User: The target is an armadillo repeat-containing protein from Aegilops tauschii subsp. strangulata, possibly a single domain of it, and the binder is a nanobody.

Target sequence: MKDLLSSALVEYVIHVLDPANASVITQCGGIPLVVQCLSSPVKNTVNYALGALYYLCNPSTKNEILKPDVHRIIRDYSAAGAVNSSFSNLANAFLDKHVNS

Starting nanobody: QVQLVETGGGLVQAGGSLRLSCAASGSNSKTFVMGWFRQAPGKEREFVATINMSDGSTYYADSVKGRFTISRDNGKNMVYLQMHSLKPEDTAIYYCAALVFERGPPSTLDNYWGQGTQVTVSS

A model of the two together, with the target as the first chain:
Amino acid sequence: MKDLLSSALVEYVIHVLDPANASVITQCGGIPLVVQCLSSPVKNTVNYALGALYYLCNPSTKNEILKPDVHRIIRDYSAAGAVNSSFSNLANAFLDKHVNS
Amino acid sequence: QVQLVETGGGLVQAGGSLRLSCAASGSNSKTFVMGWFRQAPGKEREFVATINMSDGSTYYADSVKGRFTISRDNGKNMVYLQMHSLKPEDTAIYYCAALVFERGPPSTLDNYWGQGTQVTVSS
């Protein structure tokens, strides 16, 4: 199964220091779609979603992203390091930057 | 600090092939993704290909699917872009890019860009 959102996420994640890309994704309503990818059964889609949220989350988007269910999902990925170190590394980076700072 | 250095660019006739290389110096085994972008004169930088460094999964722009192959050398933090069936519209500066996980405190995900290598495809 080809995930069209996953393809867009791949391009965005590599370009993430361009603030215009993050702003365009936010303005186009992309945040809910990226959040939805956190529950994907495709491992690489989850990885790219976590990486994208690291850069999409800022003071103006934080409340939209960090609803209780999303916060729990990210903490669950953070705790899964023995099973999937890529998920836990990316989730910890997100938590350290946007939650535990 | 991570530094990315591209090599392998050059002049080639349409239908020809080139292989680009990108070496990440100062990086560790925690590179999340590496990839290639390109920028033609007067155009915005565009995505070409990416590879997840943990599992080797690849993604390509539609314009290069079937012609370009991204690959990696896990032992050396190297990625390659093998280009076949080159067309004049592939002419651009090709940039390597990477997202690198740094274990904290604080843990971070930092991005890096190379300086680029010129690829010119003549008709």

How does this design sit on the target?

Reply: It has no reliably predicted placement. Every structure and effect here comes from a computed model of the interface, not from measurement. Numbering runs sequentially along each chain, without an antibody scheme. Each mutant is compared with the baseline, the best design so far.

User: Identify the impact of S to T at position 107 on this binder's strength.

Reply: Predicted binding strength decreases. Neither version has a dependable pose, so contacts cannot explain the effect of this extra methyl group in CDR3. The starting design remains the baseline.

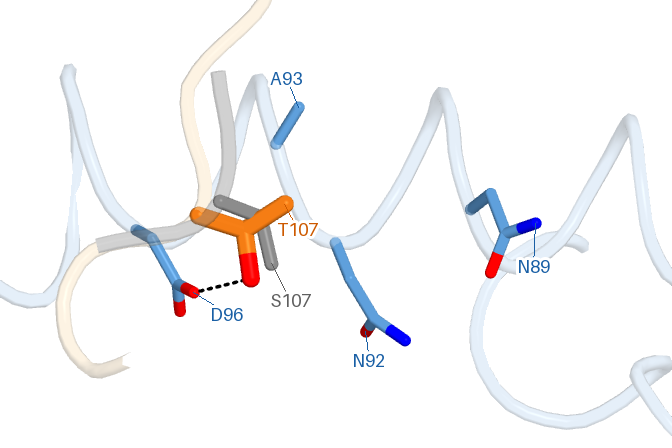
S to T at position 107, with the old side chain gray, the new one orange, and target N89, N92, A93 and D96 blue. Each close-up shows one of several predicted models, with close polar atoms joined by dashes; a bond that most other predictions lack is treated as absent in the text.

User: Is the mutant with V to L at position 33 predicted to be the better binder?

Reply: Yes, predicted better. The nanobody now takes a defined pose, with L33 in CDR1 resting against target Y48. Leucine reaches one carbon further than valine, which may let it meet the aromatic ring. This becomes the baseline.

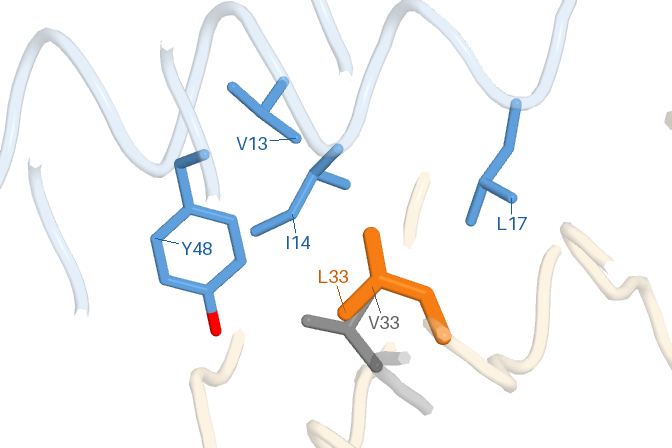
V to L at position 33, with target V13, I14, L17 and Y48.

User: Good or bad for binding: F to E at position 32 with D to T at position 55?

Reply: Very bad, in the prediction. In the baseline, F32 in CDR1 lies against target N47, Y48 and L90, and D55 in CDR2 hydrogen bonds to target N44. The mutant cannot be placed reliably. Burying a charge where a ring sat is a plausible cost, but either edit could be responsible, and neither is kept.

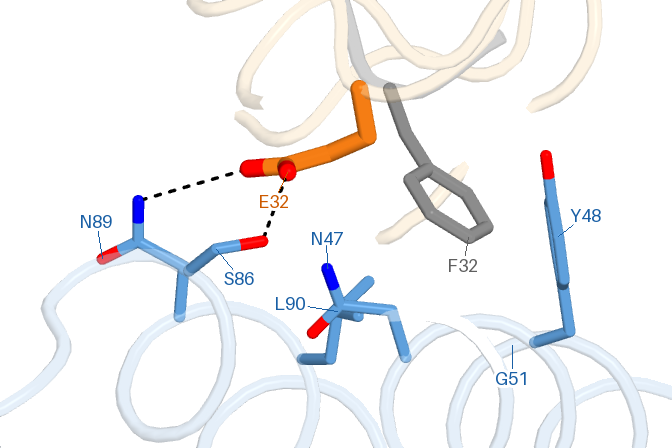
F to E at position 32, with target N47, Y48 and L90.

User: Hypothetically, would F to Y at position 32, F to V at 101, P to R at 106 and S to T at 107 make binding worse or better?

Reply: Better, as modelled, and all four enter the baseline. Y32 keeps a ring against target N47 and L90, trades contact with Y48 for G51, and adds hydrogen bonds to N47's side chain and backbone. Binder N52 switches its hydrogen bond from target N44 to N47.

In CDR3, the smaller V101 retains target N89 but leaves A93. R106 touches target D96, as proline did, and also bonds to its backbone. T107 keeps serine's contacts with target A93 and D96 and adds N92. No single edit can take the credit, and T107 alone was unfavorable in the starting design.

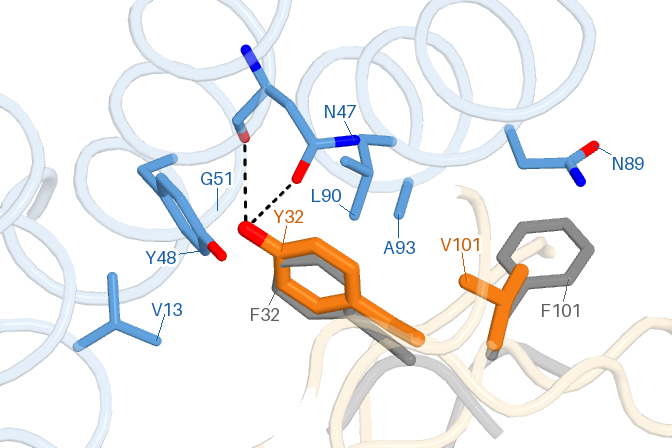
F to Y at position 32 and F to V at 101, with target N47, G51, N89 and L90.

User: Does Y to D at position 59 with L to W at position 99 strengthen binding?

Reply: Yes, predicted binding is far stronger, and both edits carry forward. In CDR2, Y59 lay against target V10 and Y48, whereas D59 leaves V10 and gains a hydrogen bond to Y48. In CDR3, W99 preserves leucine's packing against target L17 and Y55 and bonds to the L17 backbone, as an indole NH can and a leucine side chain cannot.

Binder T50 exchanges contact with target I14 for a hydrogen bond to Y48, and framework F47 gains contacts with target E11 and H15. Binder Y32 loses target G51, and binder N52 its bond to target N47. The new hydrogen bonds may explain the gain, though each edit's share is unknown.

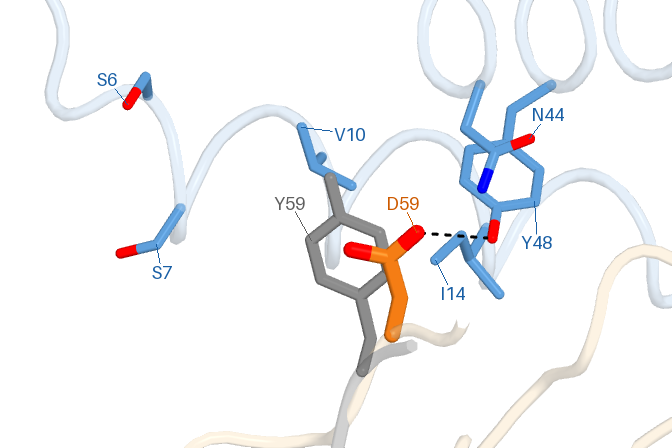
Y to D at position 59, with target V10, I14 and Y48.

User: Identify the impact of D to I at position 110.

Reply: Predicted binding strength decreases, so D110 stays. Either side chain at this CDR3 position only grazes target Y55, leaving the drop unexplained.

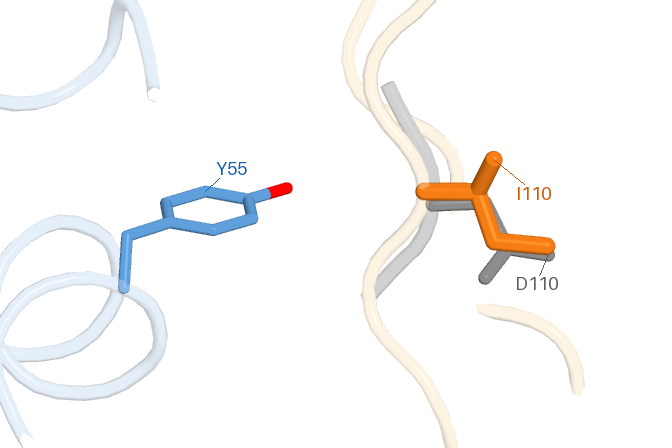
D to I at position 110, with target Y55.

User: Is the mutant with L to S at position 33 predicted to bind better?

Reply: No, predicted far worse. L33 leans on target Y48, and with serine the nanobody has no trustworthy pose. A small polar side chain probably cannot replace that hydrophobic contact. The baseline keeps leucine.

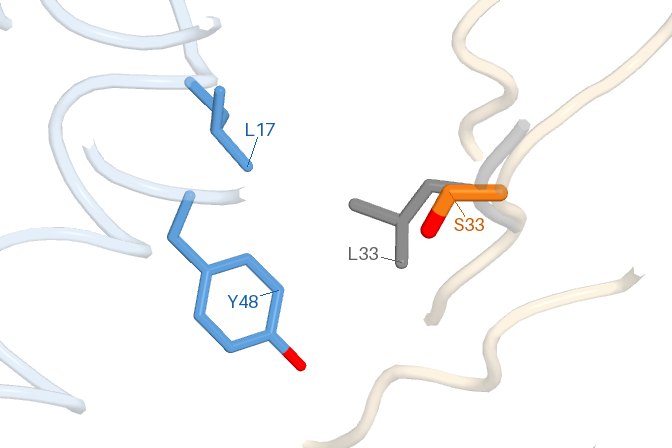
L to S at position 33, overlaid on the baseline pose, with target L17 and Y48.

User: Good or bad for binding: N to D at position 111?

Reply: Neither, by prediction. D111 in CDR3 keeps asparagine's contact with target P19 and adds Y55. Binder K65 gains a hydrogen bond to target S7, while binder Y32 loses packing against target N47 and binder L109 loses a backbone bond to target Y55. These shifts may cancel out, and the baseline is unchanged.

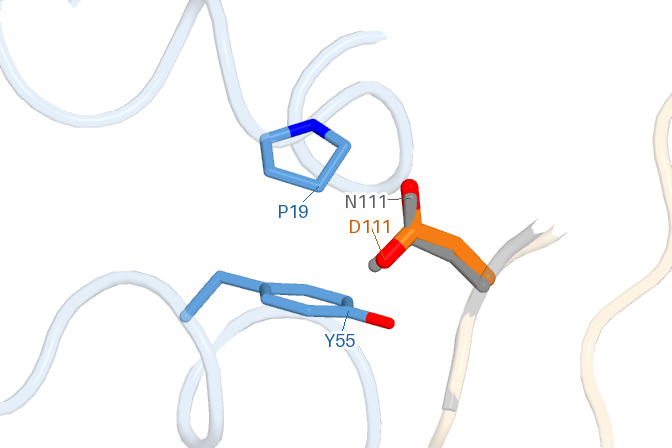
N to D at position 111, with target P19 and Y55.

User: Would L to K at position 33, T to V at 50, D to S at 59 and R to S at 103 make binding worse or better?

Reply: Far worse, as computed. K33 still touches target Y48, but both CDR2 hydrogen bonds to that tyrosine disappear. V50, lacking a hydroxyl, only rests against target Y48 and H15, and S59 bonds to target E11 and H15 instead. In CDR3, S103 loses arginine's bond to target N89, and framework F47 gives up target I14 and its bond to H15. The lost bonds to target Y48 may matter, but the edits are not separated. None is kept.

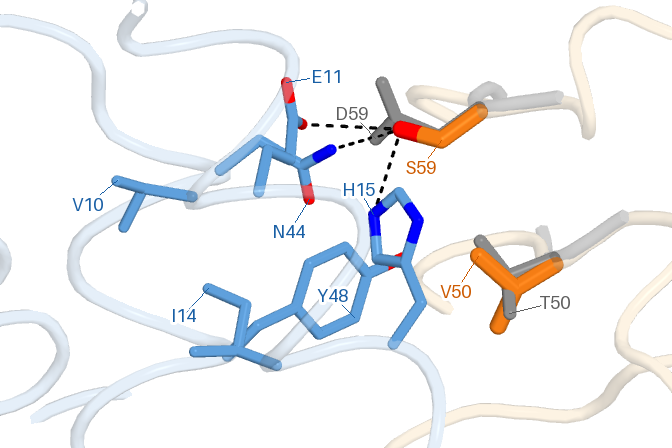
D to S at position 59 and T to V at 50, with target E11, H15 and Y48.

User: Does R to V at position 103 with L to P at position 109 strengthen binding?

Reply: No, predicted binding gets much weaker, and the baseline stands. L109 in CDR3 nestles among target G51, Y54, Y55 and L90, with backbone hydrogen bonds to both tyrosines. Proline, which has no backbone NH, makes neither bond and touches only target Y54 and A93. V103 merely brushes target N89, where arginine made a hydrogen bond. Binder Y32 also loses its bond to target N47, and binder W99 its contact with target Y55.

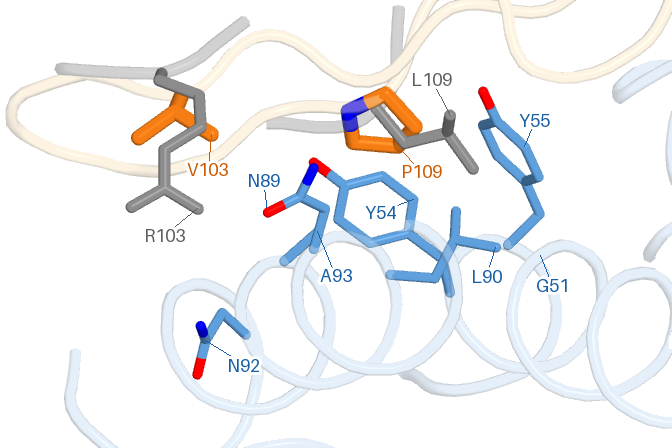
L to P at position 109 and R to V at 103, with target Y54, Y55, N89 and L90.

User: Identify the impact of R to P at position 103.

Reply: Predicted binding strength is essentially unaffected, and R103 stays. The bond to target N89 goes, while binder R106 and T107 gain bonds to the target's K97 backbone and D96, respectively. Arginine seems dispensable here, which suggests that P109 was the larger problem in the previous mutant.

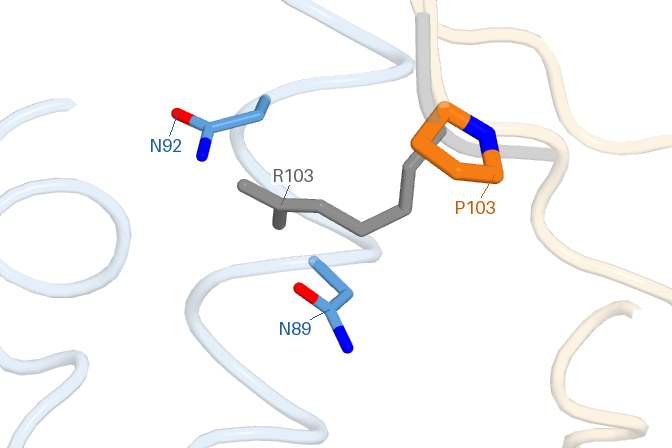
R to P at position 103, with target N89 and N92.

User: Is the mutant with Y to K at position 32 and R to K at position 106 predicted to be the better binder?

Reply: No, predicted far worse, and it is set aside. Its placement is uncertain, whereas the baseline has Y32 against target N47 and L90, and R106 against target D96 and S101, each bonding to the target backbone. Replacing a ring with a charge is the more drastic edit and the likelier cause, though K106 may contribute.

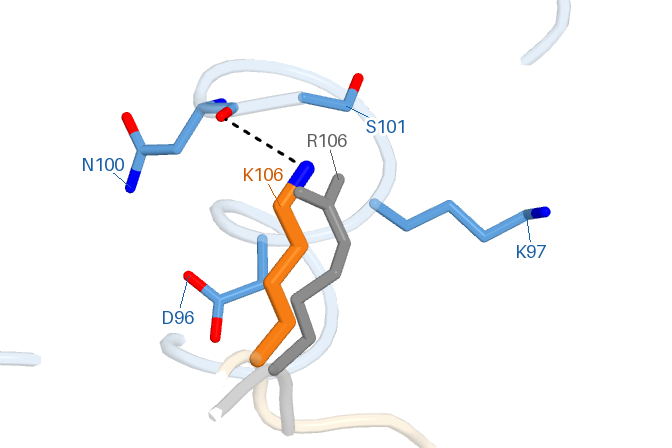
R to K at position 106, with target D96, K97, N100 and S101.

User: Good or bad for binding: N to D at position 52, D to A at 59, V to A at 101 and D to N at 110?

Reply: Predicted to be very bad, so none carries forward. In the baseline, N52 and D59 hydrogen bond to target N44 and Y48, V101 touches target N89, and D110 hardly reaches target Y55. The mutant has no clear pose. The alanines remove contacting atoms and D52 lacks asparagine's donor group, so several losses may add up.

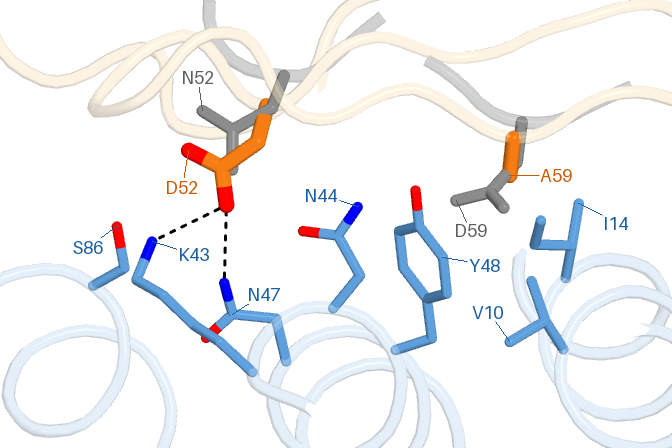
D to A at position 59 and N to D at 52, with target K43, N44, N47 and Y48.

User: Hypothetically, would T to G at position 50 make binding worse or better?

Reply: Worse, as modelled, so T50 stays. Glycine loses the hydrogen bond to target Y48 and makes no lasting contact. Binder F47 loses packing against target E11 and H15, as does binder R106 against target S101. New bonds from binder D59 and T107 to target N44 and D96 apparently do not compensate. Threonine's hydroxyl probably helps seat this side of the nanobody.

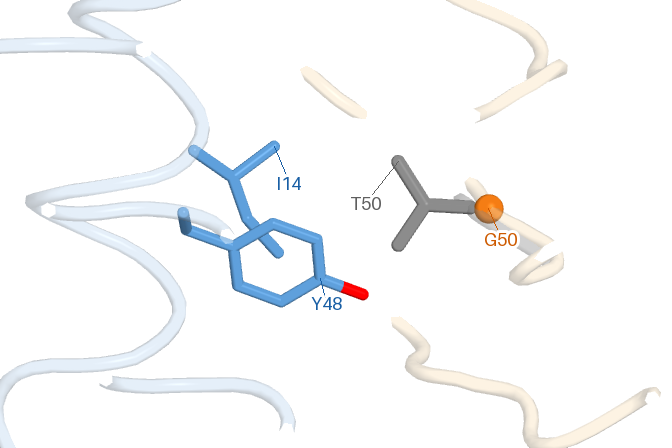
T to G at position 50, with target I14 and Y48.

User: Do L to E at position 33, D to R at 55, R to Y at 103 and T to N at 107 strengthen binding?

Reply: No, binding is expected to be far weaker, and the baseline holds. No reliable pose remains. E33 puts a charge where leucine met target Y48, and R55 turns a salt bridge with target K43 into possible repulsion. The other edits replace residues contacting target N89, N92, A93 and D96, so the cause cannot be narrowed to one.

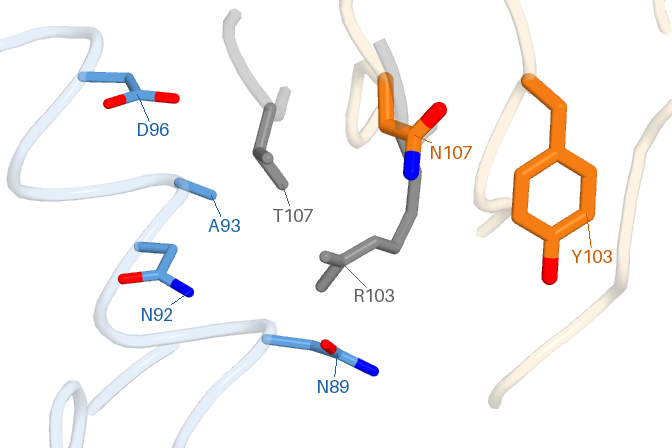
T to N at position 107 and R to Y at 103, overlaid on the baseline pose, with target N89, N92, A93 and D96.

User: Identify the impact of L to I at position 33, W to I at 99, L to A at 109 and N to A at 111.

Reply: Predicted binding strength falls sharply, and all four are dropped. The baseline residues cover target Y48, L17, P19 and the patch around Y54 and Y55, while the mutant has no settled placement. Three side chains shrink and I33 branches differently, suggesting that hydrophobicity is not enough without suitable size and shape.

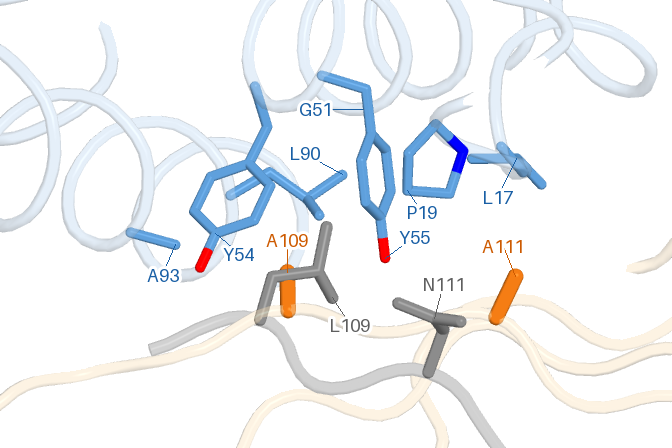
L to A at position 109 and N to A at 111, with target P19, Y54, Y55 and L90.

User: Is the mutant with D to Y at position 59 and R to K at position 106 predicted to bind better?

Reply: No, predicted far worse, so neither edit is kept. Y59 spreads over target V10, I14 and Y48 but lacks aspartate's hydrogen bond to Y48. K106 still touches target D96 but loses the bond to its backbone and the contact with target S101. Extra packing seems a poor substitute for these bonds, though either edit could dominate.

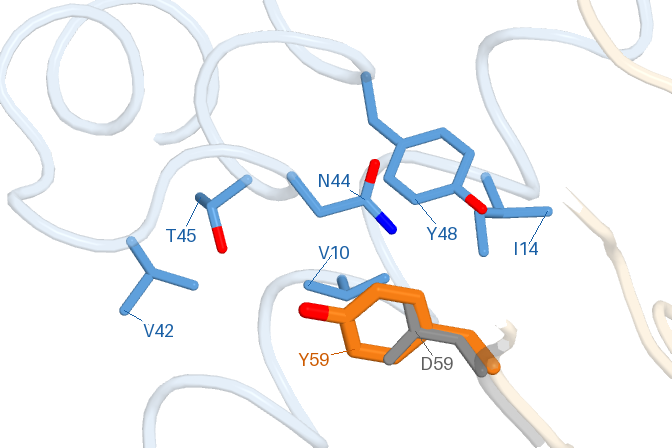
D to Y at position 59, with target V10, I14 and Y48.

User: Which design is best overall?

Reply: The baseline carrying Y32, L33, D59, W99, V101, R106 and T107. It has a confidently modelled interface and is predicted to bind far better than the start.

Final sequence: QVQLVETGGGLVQAGGSLRLSCAASGSNSKTYLMGWFRQAPGKEREFVATINMSDGSTDYADSVKGRFTISRDNGKNMVYLQMHSLKPEDTAIYYCAAWVVERGPRTTLDNYWGQGTQVTVSS

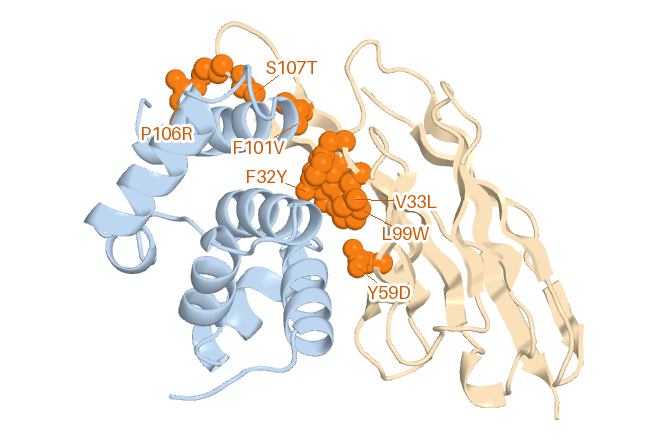
The final complex, with the target pale blue, the binder pale orange and the side chains that differ from the start as orange spheres.

User: What does this target want from a binder?

Reply: The predictions favor surrounding target Y48 with a leucine at binder position 33 and short hydrogen bonding side chains at 50 and 59. Single edits support L33 and T50. Grouped edits point, less certainly, to D59, an aromatic Y32 against target N47 and L90, a bulky W99 at target L17 and Y55, and a hydrophobic L109 whose backbone bonds to target Y54 and Y55. Around these, binder R106 and T107 engage target D96, binder D55 pairs with target K43, and framework F47 and R45 meet target H15 and D18.

Binder positions 103 and 111 tolerate some change. The predictions disfavor serine at 33, glycine at 50 and isoleucine at 110, along with combinations that put a charge at 32 or 33, replace D59, or put proline or alanine at 109.